Student: The target is a DNA-binding protein from Hyphomicrobiales, with this sequence: MSETQKLLREIEEFVRVSPMSETTFGRKAVNDGKLVPRLRAGGSVTLEKAADIRRFIAANAATVAGHSPAVSANRDAEITGGAA
The starting nanobody reads: QVQLQESGGGLVQAGGSLRLSCAASGRTDSIYAMGWFRQAPGKEREFVAAITRLLGLTKYVDSVKGRFTISRDNSKNTVYLEMNSLKPEDTAVYYCGASVRPNYRLDDPNAYDYWGQGTQVTVSS

Co-folded model of the target and the binder:
């Protein structure tokens, strides 16, 4: 899986658990509401933009509405998945 | 195609613990999320917990929060459900599901394209 495909899948996972649309994600993460369609069409981003996108996901994953905190996980989920 | 094999079910006393496993095989690189659902006799299949493949984002039904933990080991294409403080109400057949589509909710059974055969969990009082 290419780095661009991996980044796109990370974005898709995040949006799937978030009330945020793909357009809103692109606008807020990198000021580009067409980010996600462009990546699906085979476009790319610089390494710096990819890092910005990942920082945005990490910063916002903890506030995903109605559920466990995100990538760093609520303690119970992360404990059994990693070091339990 | 994706095949799913559950294991780890059984009989346990109330307050006890079990760990369920679900191993995926086949075209596992297509999987976006895996989840656990359960079905008690005479009831509809109910969402329990799910986890996304790459980021490990989780969702739980309220009735199991704090008692159940879902985790994954991507190197083995396996998800686990650690079930603690079990209650008779948790008695059901537990099914593992895999979603290969990015645009559906984790708690919607229609989001899951492949299912295992189920494993029985029975909690006696």
């Amino acid at each position: 899986m290419s780095e661009t495909q991996k980044l796109l899948r990370e974005i898709e996972e995040f949006v799937r658990v978030s009330p945020m649309s793909e357009t809103t994600f692109g606008r807020k993460a990198v000021n580009d509401g067409k980010l996600v369609p462009r990546l699906r069409a085979g476009g790319s981003v610089t390494l710096e933009k990819a890092a910005d996108i990942r920082r945005f996901i990490a910063a916002n994953a903890a506030t995903v509405a109605g559920h466990s905190p995100a990538v760093s996980a609520n303690r119970d989920a992360e404990i059994t998945g990693g070091a339990a | 195609q994706v095949q799913l094999q559950e294991s780890g079910g059984g009989l346990v006393q109330a307050g006890g613990s079990l760990r369920l496993s679900c191993a995926a095989s086949g075209r596992t690189d297509s999987i976006y999320a895996m989840g656990w659902f359960r079905q008690a006799p005479g009831k509809e299949r109910e969402f329990v917990a799910a986890i996304t493949r790459l980021l490990g984002l989780t969702k739980y039904v309220d009735s199991v929060k704090g008692r159940f933990t879902i985790s994954r080991d991507n190197s083995k294409n396996t998800v686990y459900l650690e079930m603690n403080s079990l209650k008779p109400e948790d008695t059901a057949v537990y099914y593992c599901g895999a979603s290969v589509r990015p645009n559906y909710r984790l708690d919607d059974p229609n989001a899951y394209d492949y299912w295992g055969q189920g494993t029985q969990v029975t909690v006696s009082s």
All structures and binding effects discussed here are computed predictions, not measurements.

Student: The first variant combines Arg53Ser and Leu106Val. How does it compare with the starting design?

Tutor: It is predicted to bind more tightly, so both replacements carry forward into the reference. Numbers simply count along each chain. Binder residue 53 sits in CDR2, and its backbone hydrogen-bonds to target Glu13 with either side chain. In CDR3, Leu106 packs against target Arg16 and Val17; Val106 keeps that packing and adds a backbone-to-backbone hydrogen bond with Arg16. The pose shifts, costing some contacts with Arg9, Glu12 and Glu13 elsewhere. Perhaps the smaller valine lets the loop settle better, though the pair was not separated.

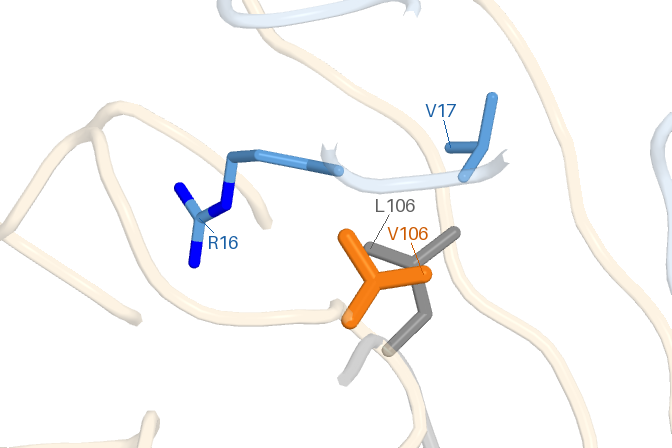
Close-up of Leu106Val near target Arg16 and Val17, with the old side chain gray, the new one orange and the target blue. Only one of the repeated predictions is pictured each time, with dashes for its possible hydrogen bonds; some don't hold up in repeat predictions, and the text doesn't count them.

Student: Next come Ile51Asn and Leu54Arg, both in CDR2. What happens?

Tutor: This variant is predicted to bind far more weakly, and the reference stays put. Ile51 has no steady target contact, whereas Leu54 packs against target Arg9 and Glu10 while its backbone hydrogen-bonds to Glu13. The prediction settles on no reliable placement for the variant, so its new contacts can't be read. A likely factor is the trade of a greasy side chain for a charged one at 54, but Ile51Asn may share the blame.

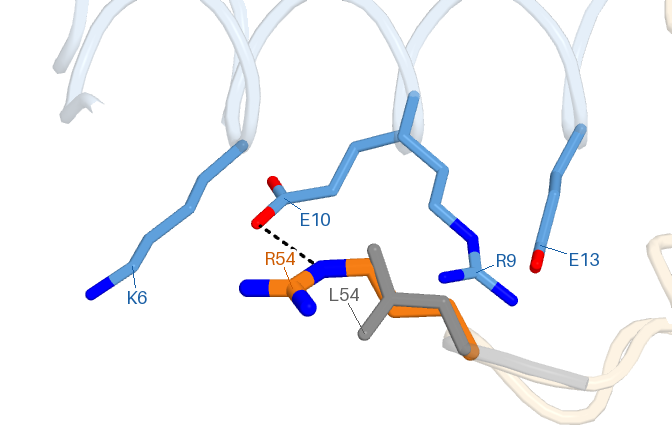
Close-up of Leu54Arg, with target Lys6, Arg9, Glu10 and Glu13.

Student: Then Thr52Ser, Leu57Ile and Pro102Ser, tried together?

Tutor: The trio is computed to be unfavorable, and none of it is kept. In the reference, Thr52 hydrogen-bonds to and packs on target Glu13, Leu57 packs on Phe14 and Val17, and Pro102 rests against Glu12. The variant's pose is too uncertain to show what replaces those contacts. Each replacement is modest, and one guess is that several small losses of fit add up; which matters most is unknown.

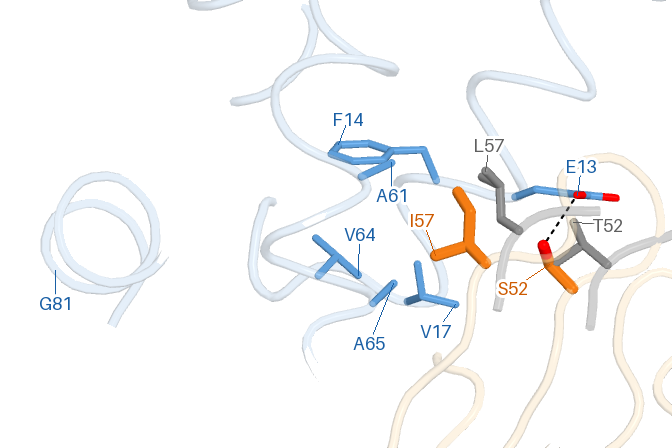
Close-up of Leu57Ile and Thr52Ser, with target Glu13, Phe14 and Val17 among the residues drawn.

Student: What about Ile31Glu in CDR1 with Ser99Trp in CDR3?

Tutor: That variant is predicted to bind about as well as the reference, which therefore doesn't change. Ile31 only grazes target Arg9, while Glu31 hydrogen-bonds to it through its backbone. Ser99 hydrogen-bonds to Arg16; Trp99 packs on that residue instead. The pose moves, and Pro102 gains a backbone hydrogen bond to Arg16 as Arg101 and Tyr104 lose theirs. The gains and losses may simply offset one another.

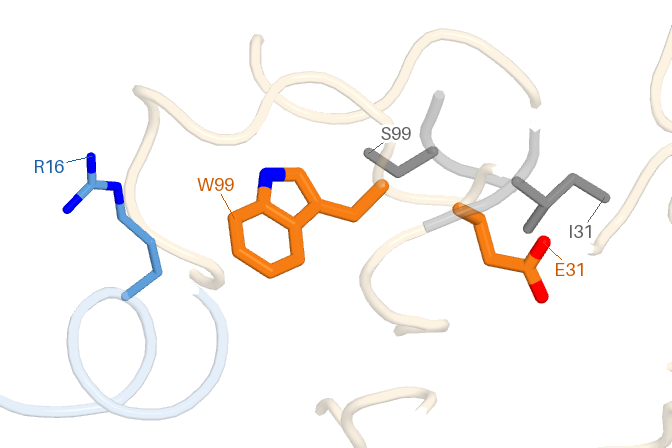
Close-up of Ser99Trp and Ile31Glu, with target Arg16.

Student: Now a single replacement, Arg105Lys in CDR3. Both side chains are positive, so does it matter?

Tutor: It does: the variant is predicted to bind more tightly, and Lys105 joins the reference. Arg105 makes only slight contact with target Arg16. The lysine side chain packs on Arg16 and hydrogen-bonds to the backbone of Val15, Ser18 and Met20, where a helix gives way to a loop. Lysine's smaller charged end probably finds polar partners here that arginine misses. Because nothing else changed, the gain belongs to this replacement.

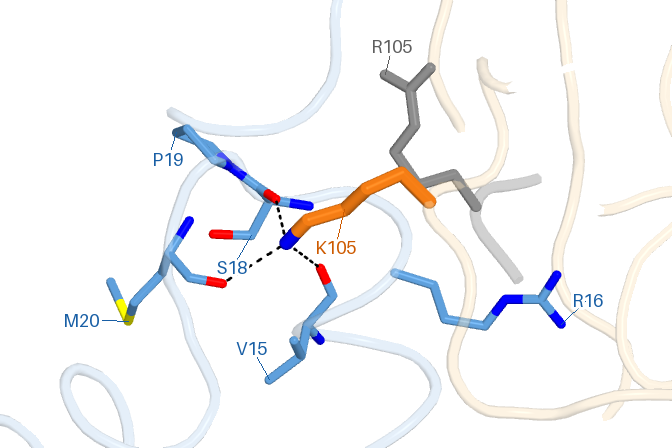
Close-up of Arg105Lys, with target Val15, Arg16, Ser18, Pro19 and Met20.

Student: How do Asn103Asp and Asp108Asn do, also in CDR3?

Tutor: Together they are computed to be favorable, and both are carried forward. Asn103 lies loosely near target Glu12 and Arg40; after a shift in pose, Asp103 lies loosely near Arg16. Residue 108 has no steady target contact before or after. A negative charge near Arg16 could help, but the contact is slight and the two replacements were not tested apart.

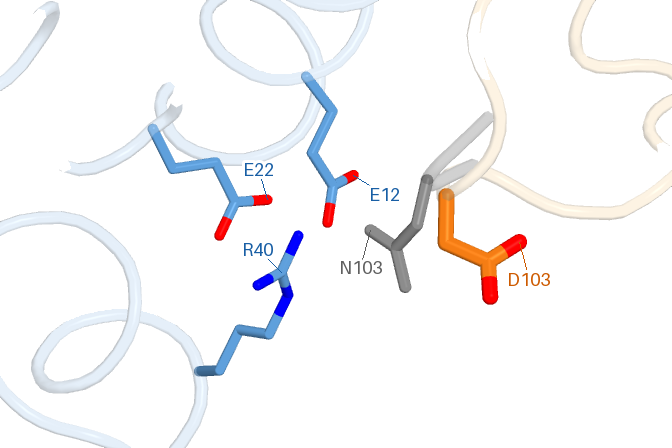
Close-up of Asn103Asp, with target Glu12, Glu22 and Arg40.

Student: Next are Leu55Tyr in CDR2 and Tyr104Glu in CDR3. Where does that pair land?

Tutor: Level with the reference, by prediction, so neither is adopted. Leu55 packs on target Glu10, and its backbone hydrogen-bonds to Glu13. Tyr55 keeps both, also packs on Arg9 and Glu13, and adds a side-chain hydrogen bond to the backbone of Lys6. At 104, the backbone hydrogen bond to Arg16 survives the replacement. The shifted pose also brings Asp103 close to target Glu22, and repulsion between those negative charges may cancel some of the gain.

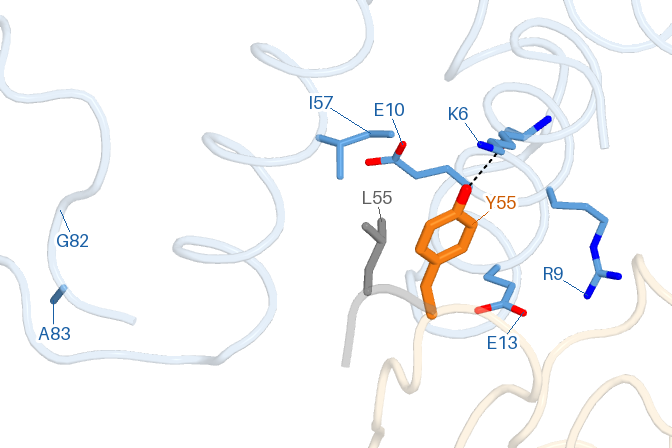
Close-up of Leu55Tyr, with target Lys6, Arg9, Glu10 and Glu13 among the residues drawn.

Student: What if Tyr32Phe in CDR1 is joined by Ser99Met and Arg101Lys in CDR3?

Tutor: This variant is predicted to bind more tightly and becomes the reference, with all three replacements. Tyr32 packs on target Arg9 alone; Phe32 packs on Arg9, Glu12, Glu13 and Arg16. On the other side of the ledger, Ser99 and Arg101 give up hydrogen bonds to Arg16, and neither new residue makes a steady contact. Pro102 gains a backbone hydrogen bond to Arg16, while Tyr104 loses its own. The wider aromatic packing at 32 is a plausible source of the gain, but no variant isolates it.

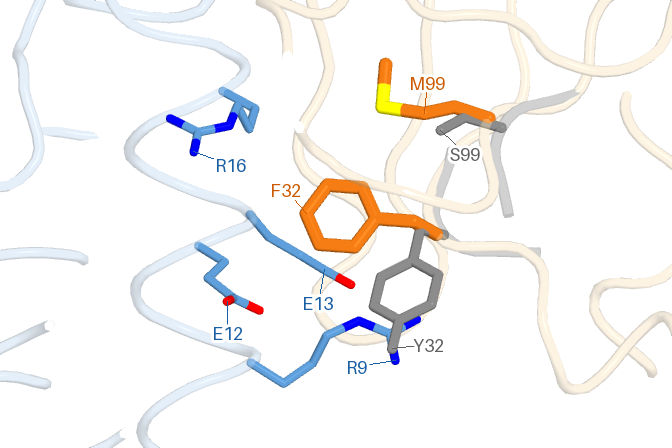
Close-up of Tyr32Phe and Ser99Met, with target Arg9, Glu12, Glu13 and Arg16.

Student: And Phe32Leu, Thr58Pro and Val106Ile against that new reference?

Tutor: They are computed to be unfavorable as a set, and the reference stands. Leu32 packs only on target Arg16, losing the aromatic ring's contacts with Arg9, Glu12 and Glu13. Residue 58, in CDR2, merely skims the target either way, and Ile106 keeps the contacts of Val106. Leu54 and Met99 pick up some packing, but Ile31 loses its backbone hydrogen bond to Arg9. The smaller, non-aromatic side chain at 32 may explain much of the drop, with the other two changes still possible contributors.

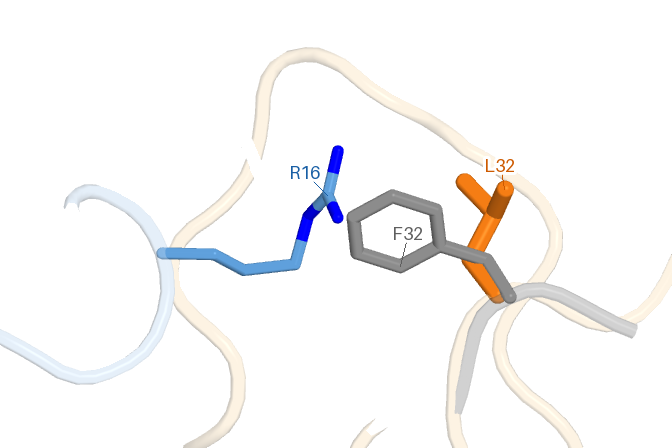
Close-up of Phe32Leu, the old binder laid onto the new pose, with target Arg16.

Student: How about Ser53Met with Lys105Pro?

Tutor: No real change is predicted, and the reference keeps Ser53 and Lys105. Met53 sits only loosely by target Arg9 and Glu13, without the backbone hydrogen bond to Glu13 that Ser53 makes. Pro105 just touches Arg16, having lost lysine's hydrogen bonds to the backbone of Val15, Ser18 and Met20. On contacts alone a loss would seem likely, so they don't explain this result.

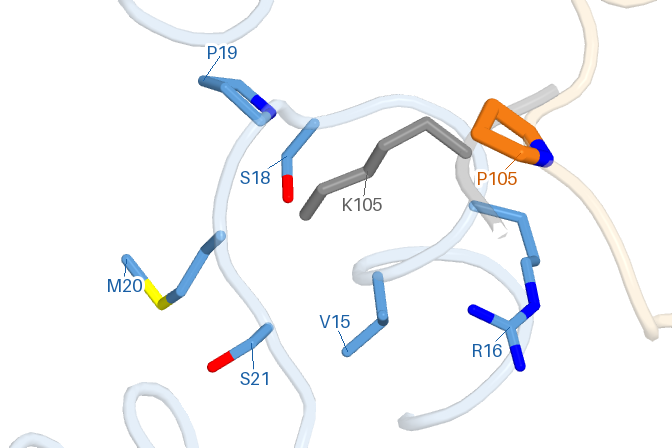
Close-up of Lys105Pro, with target Val15, Arg16, Ser18 and Met20 among the residues drawn.

Student: Then Leu55Thr and Tyr104Thr?

Tutor: This variant is predicted to bind far more weakly, and both replacements are dropped. Yet Thr55 still packs on target Glu10, keeps its backbone hydrogen bond to Glu13 and adds another hydrogen bond to that residue. Residue 104 lightly touches Arg16 before and after, and Leu57 loses its packing on Glu13. Threonine offers less greasy surface than leucine, which may hurt at 55, but the contacts don't account for so large a drop.

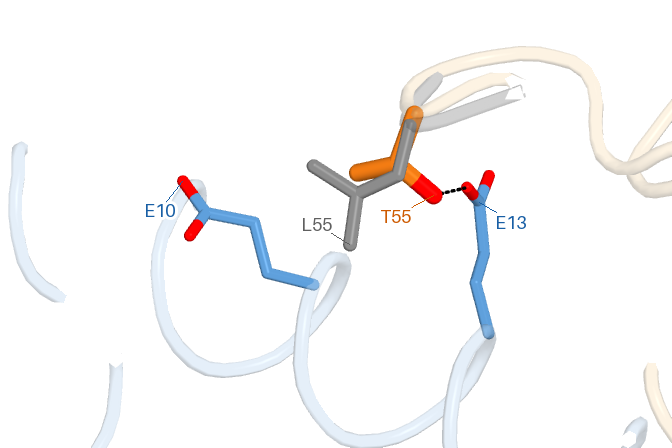
Close-up of Leu55Thr, the old binder laid onto the new pose, with target Glu10 and Glu13.

Student: What does Lys105Trp do on its own?

Tutor: It is predicted to bind more weakly, so Lys105 remains. Trp105 still packs on target Arg16 and hydrogen-bonds to the backbone of Val15 and Ser18, but loses Met20. Pro102 gains packing on Glu12 as the pose shifts. Tryptophan is bulky and uncharged, which probably suits this polar spot less well than lysine. Here the loss can be assigned to the one replacement.

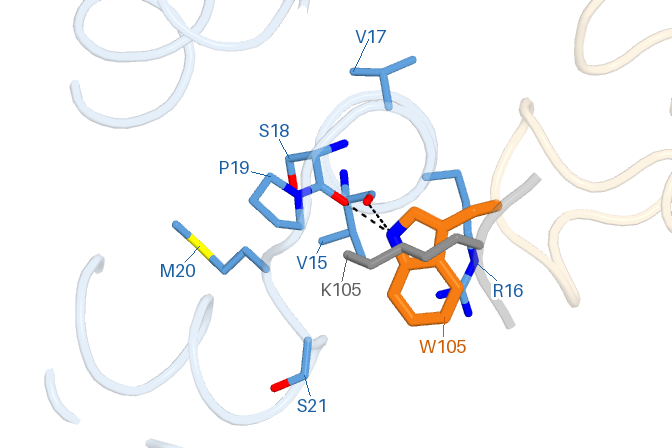
Close-up of Lys105Trp, with target Val15, Arg16, Ser18 and Met20 among the residues drawn.

Student: And asparagine at two places, Leu55Asn with Lys105Asn?

Tutor: The pair is computed to be strongly unfavorable, and the reference is unchanged. At stake are Leu55's packing on target Glu10 and Lys105's hydrogen bonds to the backbone of Val15, Ser18 and Met20. No trustworthy pose emerges to show what asparagine does instead. It is neither greasy like leucine nor long and charged like lysine, so either site could be suffering.

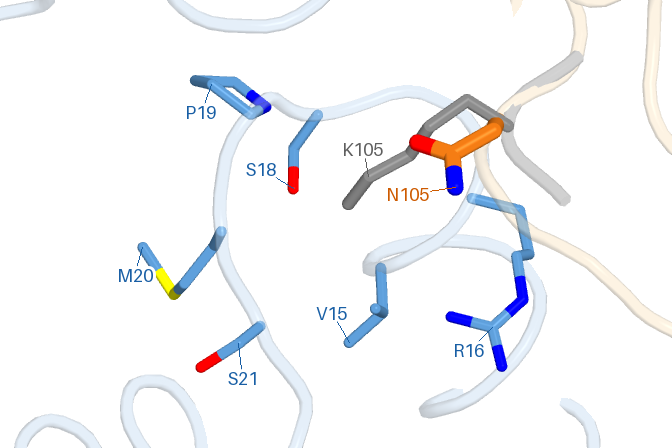
Close-up of Lys105Asn, the variant laid onto the earlier design's pose, with target Val15, Arg16, Ser18 and Met20 among the residues drawn.

Student: Next, Leu54Lys and Val106Tyr?

Tutor: Much weaker binding is predicted, and neither is kept. Leu54 packs on target Arg9, and Val106 packs on Arg16 and Val17 beside its backbone-to-backbone hydrogen bond with Arg16. The variant has no dependable placement to compare. A charge at 54 and a bulky ring at 106 are both plausible problems, and they can't be told apart here.

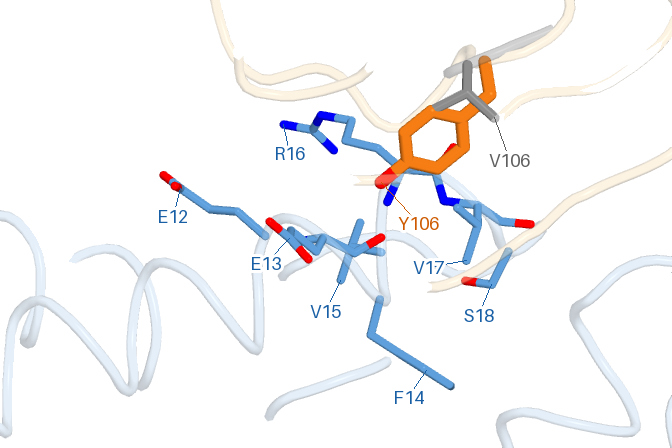
Close-up of Val106Tyr, the variant laid onto the earlier design's pose, with target Arg16 and Val17 among the residues drawn.

Student: What about going smaller in CDR3, with Val106Ala and Ala111Gly?

Tutor: That variant is predicted to bind more tightly, and both replacements enter the reference. Ala106 gives up the side-chain packing on target Arg16 and Val17 but keeps the backbone-to-backbone hydrogen bond with Arg16. Tyr104 regains its backbone hydrogen bond to Arg16, and residue 111 has no steady contact either way. Less bulk at 106 may let the loop sit more comfortably, though Ala111Gly could contribute.

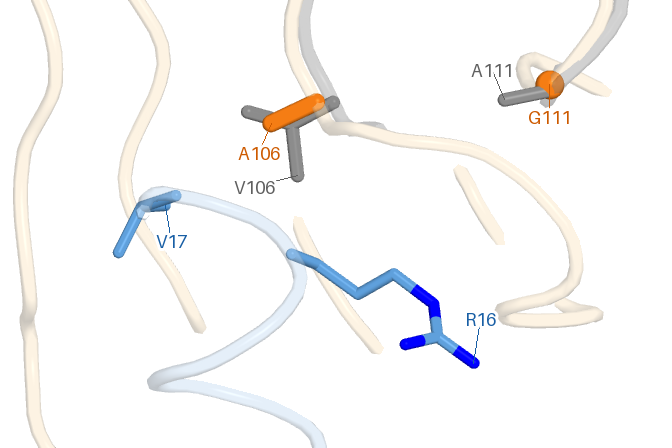
Close-up of Val106Ala and Ala111Gly, with target Arg16 and Val17.

Student: And Ser53Tyr, Leu55Glu and Pro102Arg together?

Tutor: The trio is predicted to bind far more weakly, so the reference holds. Tyr53 touches target Arg9 and Glu13 as lightly as Ser53 did. Glu55 keeps the backbone hydrogen bond to Glu13 but swaps leucine's packing on Glu10 for a nearby like charge. Arg102 forms a salt bridge with Glu12 and keeps its backbone hydrogen bond to Arg16. Repulsion between Glu55 and Glu10 is a likely cost, one the new salt bridge doesn't appear to repay.

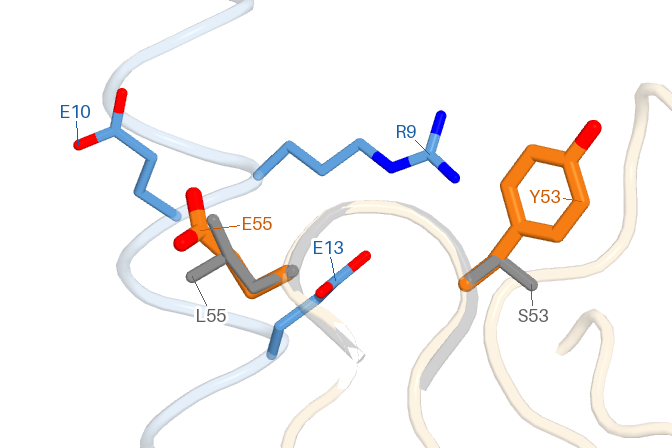
Close-up of Leu55Glu and Ser53Tyr, the old binder laid onto the new pose, with target Arg9, Glu10 and Glu13.

Student: Which design is best overall?

Tutor: The one carrying Val106Ala and Ala111Gly on top of the earlier accepted replacements. It is predicted to bind far more tightly than the starting nanobody. Its sequence is: QVQLQESGGGLVQAGGSLRLSCAASGRTDSIFAMGWFRQAPGKEREFVAAITSLLGLTKYVDSVKGRFTISRDNSKNTVYLEMNSLKPEDTAVYYCGAMVKPDYKADNPNGYDYWGQGTQVTVSS

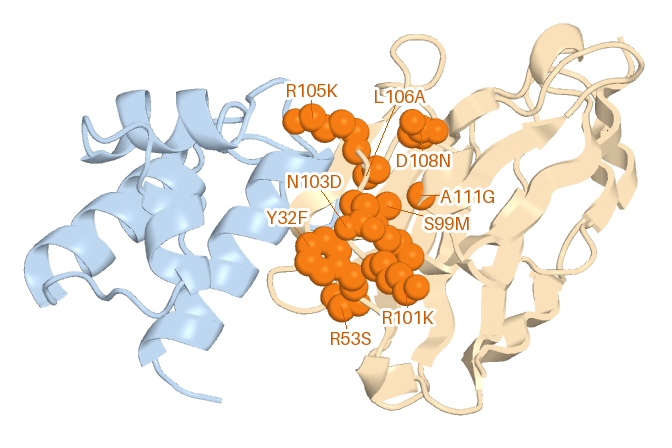
The whole final complex, target pale blue and binder pale orange, with side chains that differ from the start shown as orange spheres.

Student: So what does this target want from a binder?

Tutor: The predictions favor a greasy CDR2 against the helix bearing Arg9, Glu10, Glu13 and Val17. Leucine serves at 54, 55 and 57; positive charge at 54 and small polar or acidic side chains at 55 appear only in much weaker variants, while tyrosine at 55 looks tolerable. Thr52 and Pro102 are best left alone, though their replacements were never tested singly. At 32, an aromatic side chain, phenylalanine especially, seems to suit the mix of Arg9, Glu12, Glu13 and Arg16.

The clearest lesson is at 105, where lysine is predicted to beat both arginine and tryptophan in single replacements; the neutral result with proline is a caution against treating its hydrogen bonds as indispensable. At 106, small looks better: valine and then alanine appear in improved variants, isoleucine and tyrosine in weaker ones, always with other changes. Positions 31 and 104 reach Arg9 and Arg16 through their backbones, so loop shape may matter more there than side chain, although Tyr104Thr appears in a much weaker pair. Above all, avoid placing acids beside Glu10 or bulk at 106.